Nanobody recognition of a polyhydroxyalkanoic acid system protein

The target was a polyhydroxyalkanoic acid system protein from Gammaproteobacteria.

Target sequence: MATVDITREHSLGKEKAKEQAQLMADKLAQKLDAKCAWEGDVLTFKRSGADGAVHVSDSDVRVVVKLGMMLTPMAGMVKGEIDKALQKYLA

Starting nanobody, numbered sequentially along the chain: EVQLVESGGGLVQPGGSLRLSCAASGFFMFLFFHSWVRQAPGKGLEWIGRILPAGGTDYNPSLKSLVTISRDNSKNTLYLQMNSLRAEDTATYYCARGFEPSEDYIAALNIWGQGTTVTVSS

This is the structural model for those sequences.
């Protein structure tokens, strides 16, 4: 079981950062075929073999993804895709 | 939108080889398992094999010596290499995606391509 944990700073403020996180989540959820939902300032992703959360604050966004056994070997590729998405949406 | 598109089918002589491709769009192949399945004219579906996210493969024992499944993650594309083809290998070949492999090889598949037709004829 592997965990990918990435934090990116931003200067958007929380409201705008949540808007960008929603856009990122829509794209990532499709690519992963995951269901997502907000719980306060946390956007969760769930599918078989992977659980994730995007924690949004005034100054940063933290993405945590826990991978089950089948997806654990792919953690590096998952991290790479998350890094790209954060760069695109929170640059 | 999520899509699988097979290509590379056509007419091939007995004893020949052919490589089929399956291009995925709308999702990352490396996050799912994928299978190749074929259907000969007038017959039911026959599972050929599958590839897991990490690249491990599992094959129908009756076809194992004739086929190889591979995946190119950078192109988001799945391949089926077939060798020593015979007339009975004439079929429509499908690629398909699933979340978790199971012993019910066909029922585990939730997204299917349109298929590509292979005809083995002299």
């Amino acid at each position: 079981m592997a965990t990918v944990d990435i934090t990116r700073e931003h200067s958007l403020g929380k409201e705008k950062a949540k808007e960008q996180a929603q856009l990122m989540a829509d794209k990532l959820a499709q690519k992963l075929d995951a269901k997502c939902a907000w719980e306060g300032d946390v956007l969760t992703f769930k599918r078989s073999g992977a659980d994730g959360a995007v924690h949004v604050s005034d100054s940063d966004v933290r993405v945590v993804v826990k991978l089950g056994m089948m997806l654990t070997p792919m953690a590096g590729m998952v991290k790479g895709e998350i890094d790209k998405a954060l760069q695109k949406y929170l640059a | 939108e999520v899509q699988l598109v097979e290509s590379g089918g056509g007419l091939v002589q007995p004893g020949g080889s052919l490589r089929l491709s399956c291009a995925a769009s709308g999702f990352f192949m490396f996050l799912f398992f994928h299978s190749w399945v074929r259907q000969a004219p007038g017959k039911g579906l026959e599972w050929i094999g599958r590839i897991l996210p990490a690249g491990g493969t599992d094959y129908n024992p009756s076809l194992k010596s004739l086929v190889t499944i591979s995946r190119d993650n950078s192109k988001n594309t799945l391949y089926l290499q077939m060798n020593s083809l015979r007339a009975e290998d004439t079929a429509t070949y499908y690629c398909a995606r699933g979340f978790e492999p199971s012993e019910d090889y066909i029922a585990a598949l939730n997204i299917w391509g349109q298929g590509t037709t292979v005809t083995v004829s002299s």

All structures and binding effects described here were inferred by computation, not observed.

1. The binder substitution L31Q, in CDR1, was predicted to weaken binding greatly. The leucine had rested against target L32 and L71, while its backbone hydrogen-bonded to target R47. With glutamine, no reliable binding arrangement emerged, probably because an amide is costly to bury between two leucines.

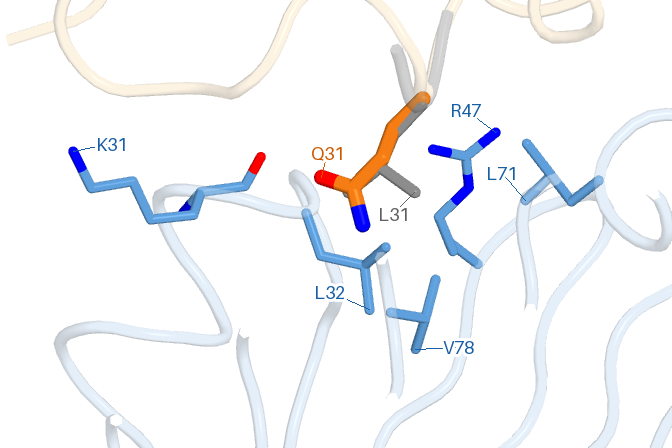
L31Q laid onto the earlier design's pose, with the old side chain gray, the new one orange and target residues, including L32, R47 and L71, blue. These views use one predicted model apiece and draw its polar contacts as dashes; the discussion ignores those that don't recur across predictions.

2. With F30Y and F32E in CDR1 and P53I in CDR2, the modelled interface deteriorated sharply, leaving the binder's placement uncertain. Binder F30 had touched target M74, M77 and E81; F32, target L32 and D33; and P53, target M70, L71 and M74. Glutamate may have been repelled by target D33, although its effect was not isolated.

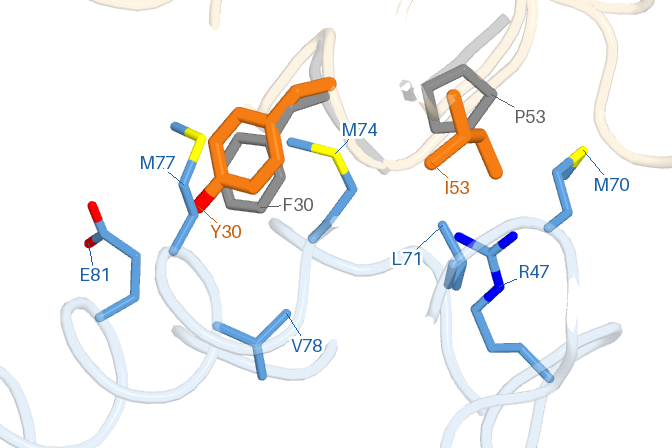
P53I and F30Y laid onto the earlier pose, with target M70, L71, M74 and M77.

3. F28Q, in CDR1, was predicted to diminish binding. The phenylalanine had lain against target K31 and E81 and shared a backbone-to-backbone hydrogen bond with that lysine. Glutamine kept only the E81 contact, suggesting that the ring also helped position the loop's backbone.

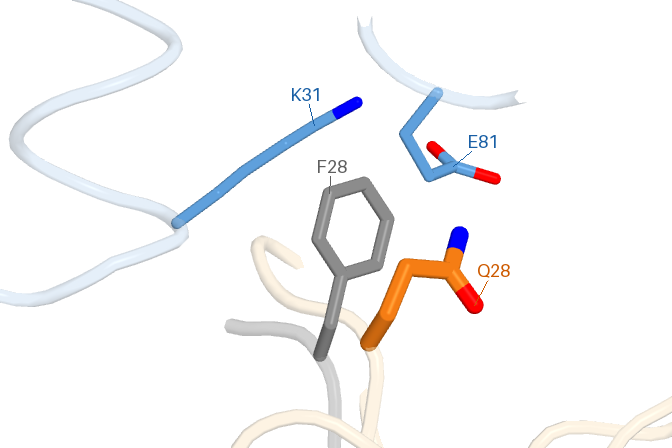
F28Q beside target K31 and E81.

4. F32M alone was predicted to destabilize the complex severely. The ring had met target L32 and D33, whereas the methionine variant could not be placed reliably. Since methionine is also nonpolar, the ring's shape or rigidity apparently mattered.

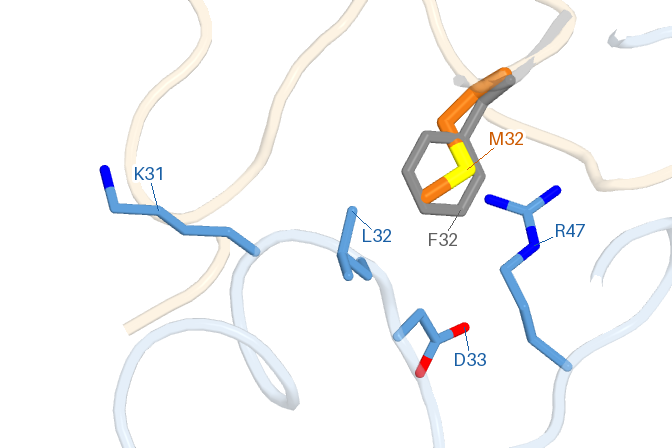
F32M with target K31, L32, D33 and R47.

5. A variant combining L31I with the CDR3 substitutions F99N and E100N was predicted to bind more weakly. Isoleucine retained the leucine's contacts, and binder F28 gained one with target L32. Binder N99 hydrogen-bonded to target D33 but lost the ring's packing against D33 and R47, while N100 kept the hydrogen bond to target S48 without the packing. The new polar contact may not have repaid the lost surface.

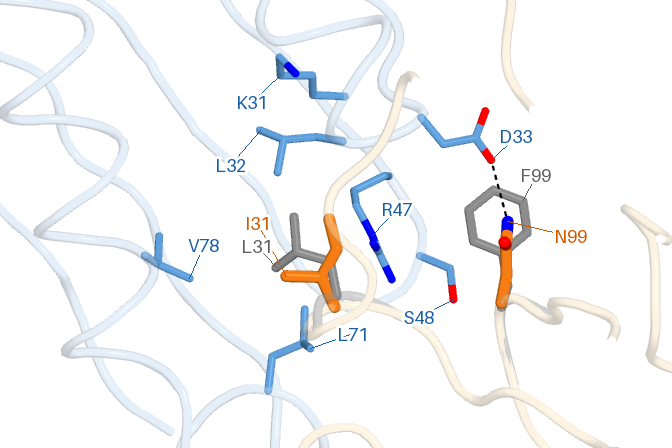
L31I and F99N with target L32, D33, R47 and L71.

6. Together, F28Y, F32S and F99Y were predicted to diminish binding greatly, and no dependable pose remained. The original rings had covered target K31, L32, D33, R47 and E81. Given step 4, losing the ring of binder F32 was a plausible cause, though the two tyrosine hydroxyls may have contributed.

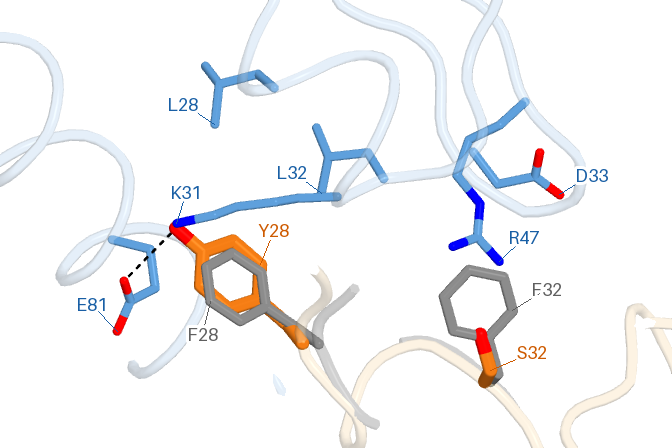
F28Y and F32S with target K31, L32, D33 and E81.

7. When F27Q, F28Q and F30I were introduced into CDR1, the modelled interface deteriorated severely. The three rings had spanned target K31, M74, M77 and E81. Without them the binder found no convincing position, consistent with a need for broad aromatic surfaces in this loop.

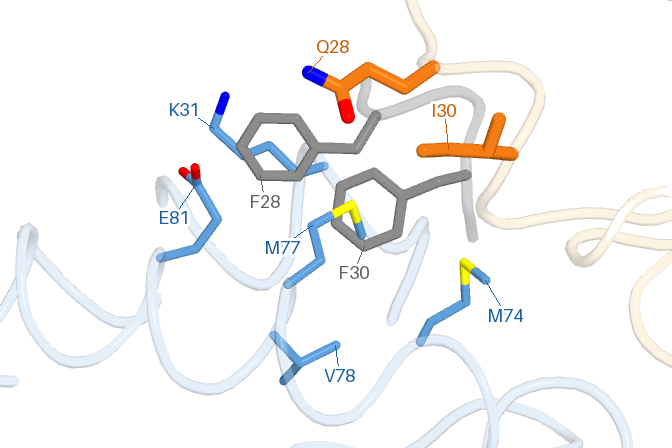
F30I and F28Q with target K31, M74, M77 and E81.

8. F30W was predicted to strengthen binding. Tryptophan kept the contacts with target M74, M77 and E81 and also reached V78, although binder framework residue N73 lost touch with target M77. The larger ring probably covered this methionine-rich patch more fully. The variant replaced the starting nanobody as the best design so far.

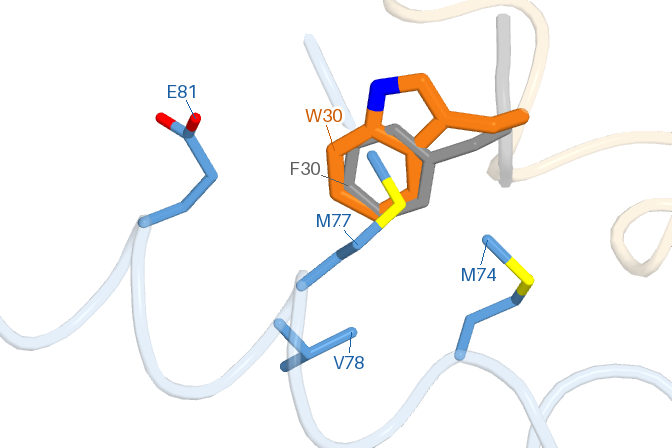
F30W with target M74, M77, V78 and E81.

9. F28P, W30F and the CDR3 substitution G98S were jointly predicted to destabilize the complex. Binder positions 27 and 28 lost target K31, F32 lost target D33, and P53 lost target M74, although F30 retained the tryptophan's partners. Position 98 made no lasting contact either way. New contacts from binder V2, F33 and N73 to target K31, M70 and M77, respectively, apparently did not compensate.

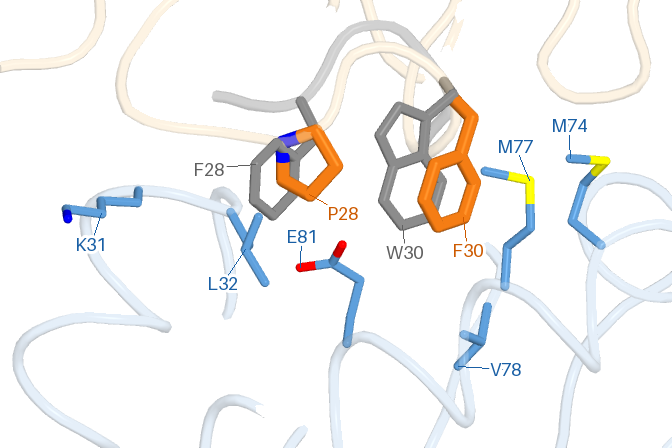
W30F and F28P with target K31, M74, V78 and E81.

10. With G98A alone, the nanobody was predicted to bind more weakly. Neither residue engaged the target steadily, so the effect was presumably indirect. Binder F33 and L52 came against target M70, while binder P53 left target M70 and M74, and binder E100 lost its hydrogen bond to target S48. The added methyl group may have shifted the neighboring loops.

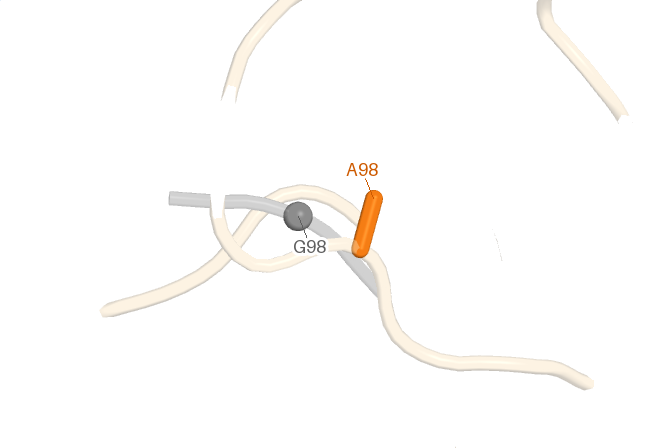
G98A, with no target residue close enough to be drawn.

11. After F27W, G56Q in CDR2 and N110D in CDR3, the modelled interface improved, and all three were carried forward. Binder W27 lay against target K31 as phenylalanine had, perhaps offering the lysine a broader face. Binder Q56, like the glycine, made no persistent contact, and D110 brought a negative charge near target D33, which is normally unfavorable. These contacts did not clearly explain the gain.

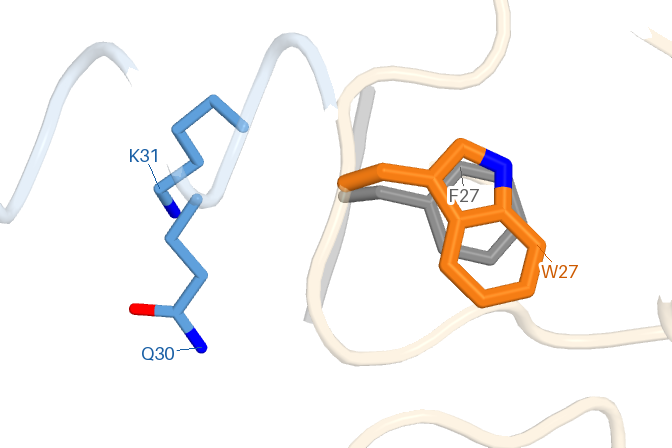
F27W beside target Q30 and K31.

12. The combination of L31Y, F32R and R97H was predicted to weaken binding drastically, with no trustworthy pose. It replaced both binder side chains resting on target L32, along with the CDR3 arginine that formed a salt bridge to target D33. Histidine, shorter and mostly uncharged, was unlikely to preserve that pairing.

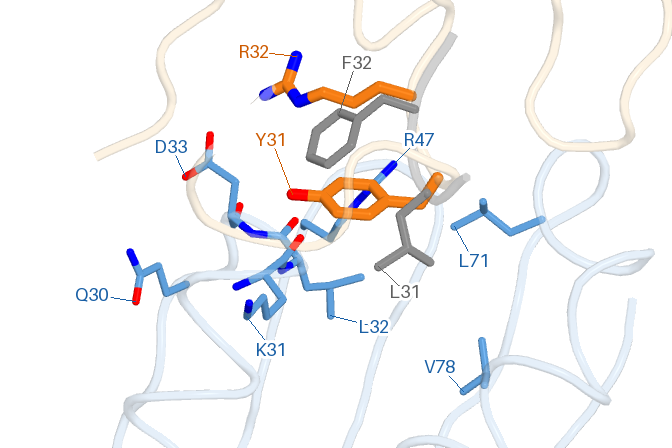
L31Y and F32R laid onto the earlier pose, with target L32, D33 and R47.

13. L31Y by itself was predicted to destabilize the complex greatly. Leucine had provided packing against target L32 and a backbone hydrogen bond to target R47, but the tyrosine variant had no well-defined placement. Taken with step 1, this suggested a site suited to a compact nonpolar side chain.

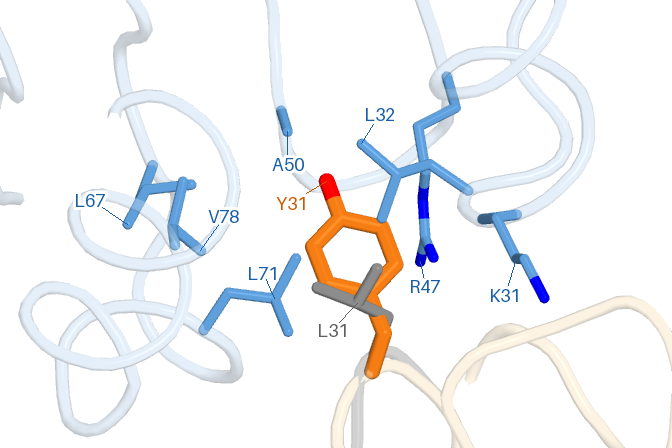
L31Y with target L32, R47, L71 and V78.

14. A design bearing W30F, G98S and E100D was predicted to bind far more weakly. Binder F30 lost target V78 and E81, and the shorter D100 no longer hydrogen-bonded to target S48. Binder S98 made no steady contact, but F33 again met target M70 while P53 withdrew from target M70 and M74. Regained contacts with target L71 and M77 seemed insufficient to offset these losses.

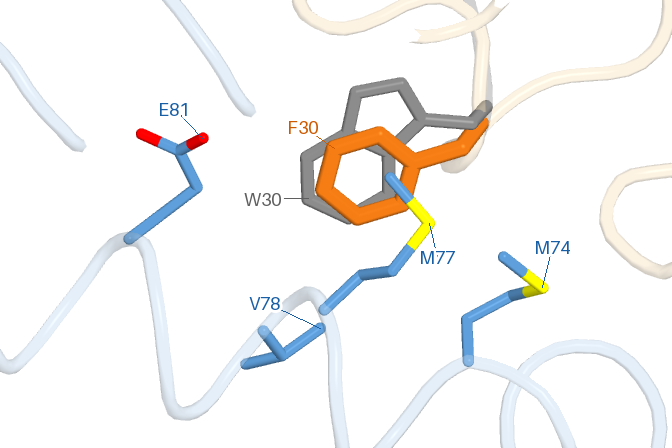
W30F with target M74, M77, V78 and E81.

15. F33L in CDR1, with G98A and Y105P in CDR3, was predicted to boost binding, and all three entered the best design so far. Binder F33 had only grazed target M70, none of the new residues touched the target consistently, and binder R97 lost its packing on target D33 while keeping the salt bridge. Direct contacts therefore left the gain unexplained. Unlike in step 10, binder P53 held its contacts, so the smaller L33 or the proline may have accommodated the alanine.

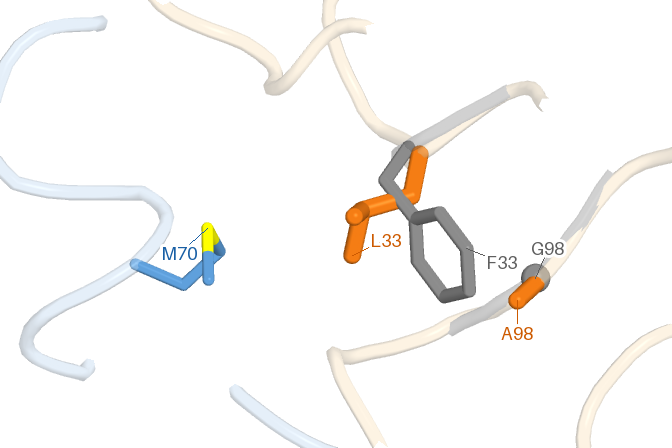
F33L and G98A with target M70.

16. With F28N, W30L and R97H, the modelled interface deteriorated greatly, and the binder's orientation became unclear. The step removed the ring against target K31 and E81, the tryptophan over target M74, M77 and V78, and the arginine paired with target D33. Their separate costs could not be distinguished.

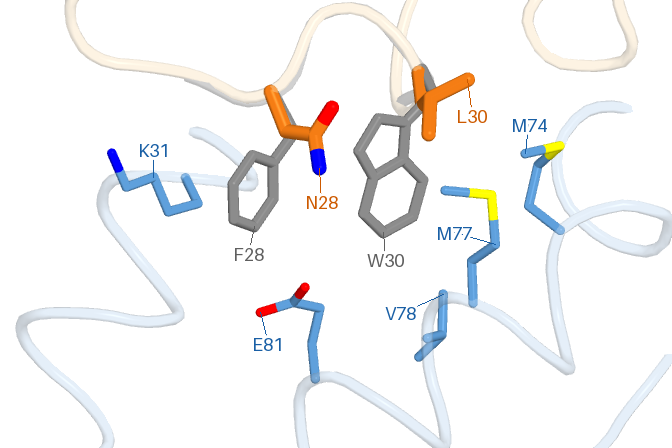
W30L and F28N laid onto the earlier pose, with target K31, M74, M77 and E81.

17. The reversions W27F, W30F and Q56G were predicted to diminish binding sharply. Binder F27 still met target K31 and G56 made no steady contact, but F30 fell short of target V78. Binder F32 also lost target R47, and F99 lost target S48. These losses apparently outweighed the return of binder L31 to target L71 and of N73 to target M77.

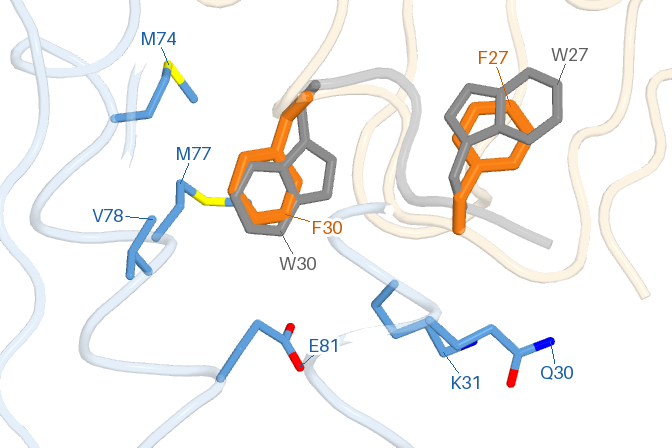
W30F and W27F with target K31, M74, M77 and V78.

18. W27F and W30F, this time with D110N, were predicted to weaken binding. Binder N110 removed the like charge near target D33 and F27 kept target K31, but F30 again missed target V78. Any electrostatic relief seemed too small to repay the smaller rings.

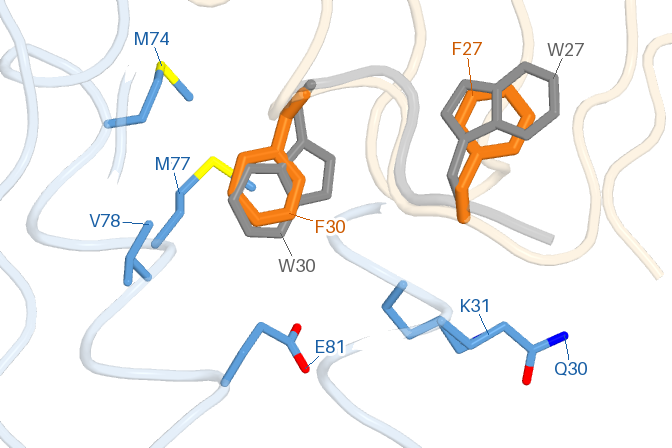
W30F and W27F with target Q30, K31, V78 and E81.

The best design overall came from step 15. It carried F27W, F30W, F33L, G56Q, G98A, Y105P and N110D, had a confidently modelled interface, and was predicted to bind far more tightly than the starting nanobody.

Final sequence: EVQLVESGGGLVQPGGSLRLSCAASGWFMWLFLHSWVRQAPGKGLEWIGRILPAGQTDYNPSLKSLVTISRDNSKNTLYLQMNSLRAEDTATYYCARAFEPSEDPIAALDIWGQGTTVTVSS

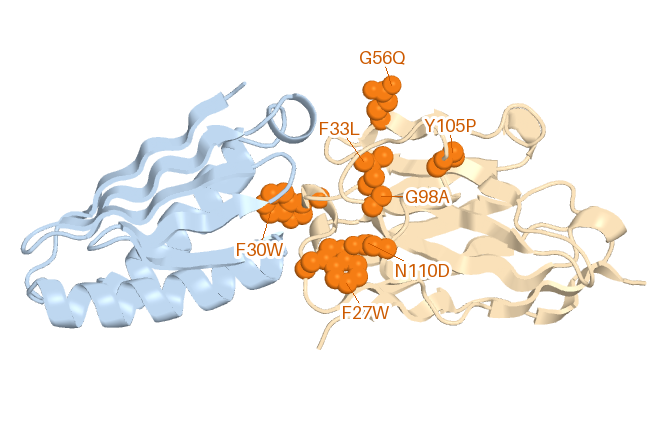
The whole final complex, with the target pale blue, the binder pale orange and side chains that differ from the start as orange spheres.

The predictions favored an interface carried by a hydrophobic, largely aromatic CDR1. The clearest preferences were tryptophan at binder position 30, over target M74, M77, V78 and E81, and leucine at 31 and phenylalanine at 32, against target L32. Rings at binder positions 27 and 28 suited target K31. Around this core, the favored designs kept binder P53, A54 and P101 on the nonpolar target stretch from M70 to M74, R97 paired with target D33, F99 against target D33 and R47, and E100 hydrogen-bonded to target S48, although none of these was varied alone.

The predictions disfavored polar or bulky side chains at binder position 31, loss of the ring at 28 or 32, and a smaller residue at 30. Alanine at binder position 98 was favored only alongside L33 and P105, so even a residue without target contacts had to be judged in the context of the surrounding loops.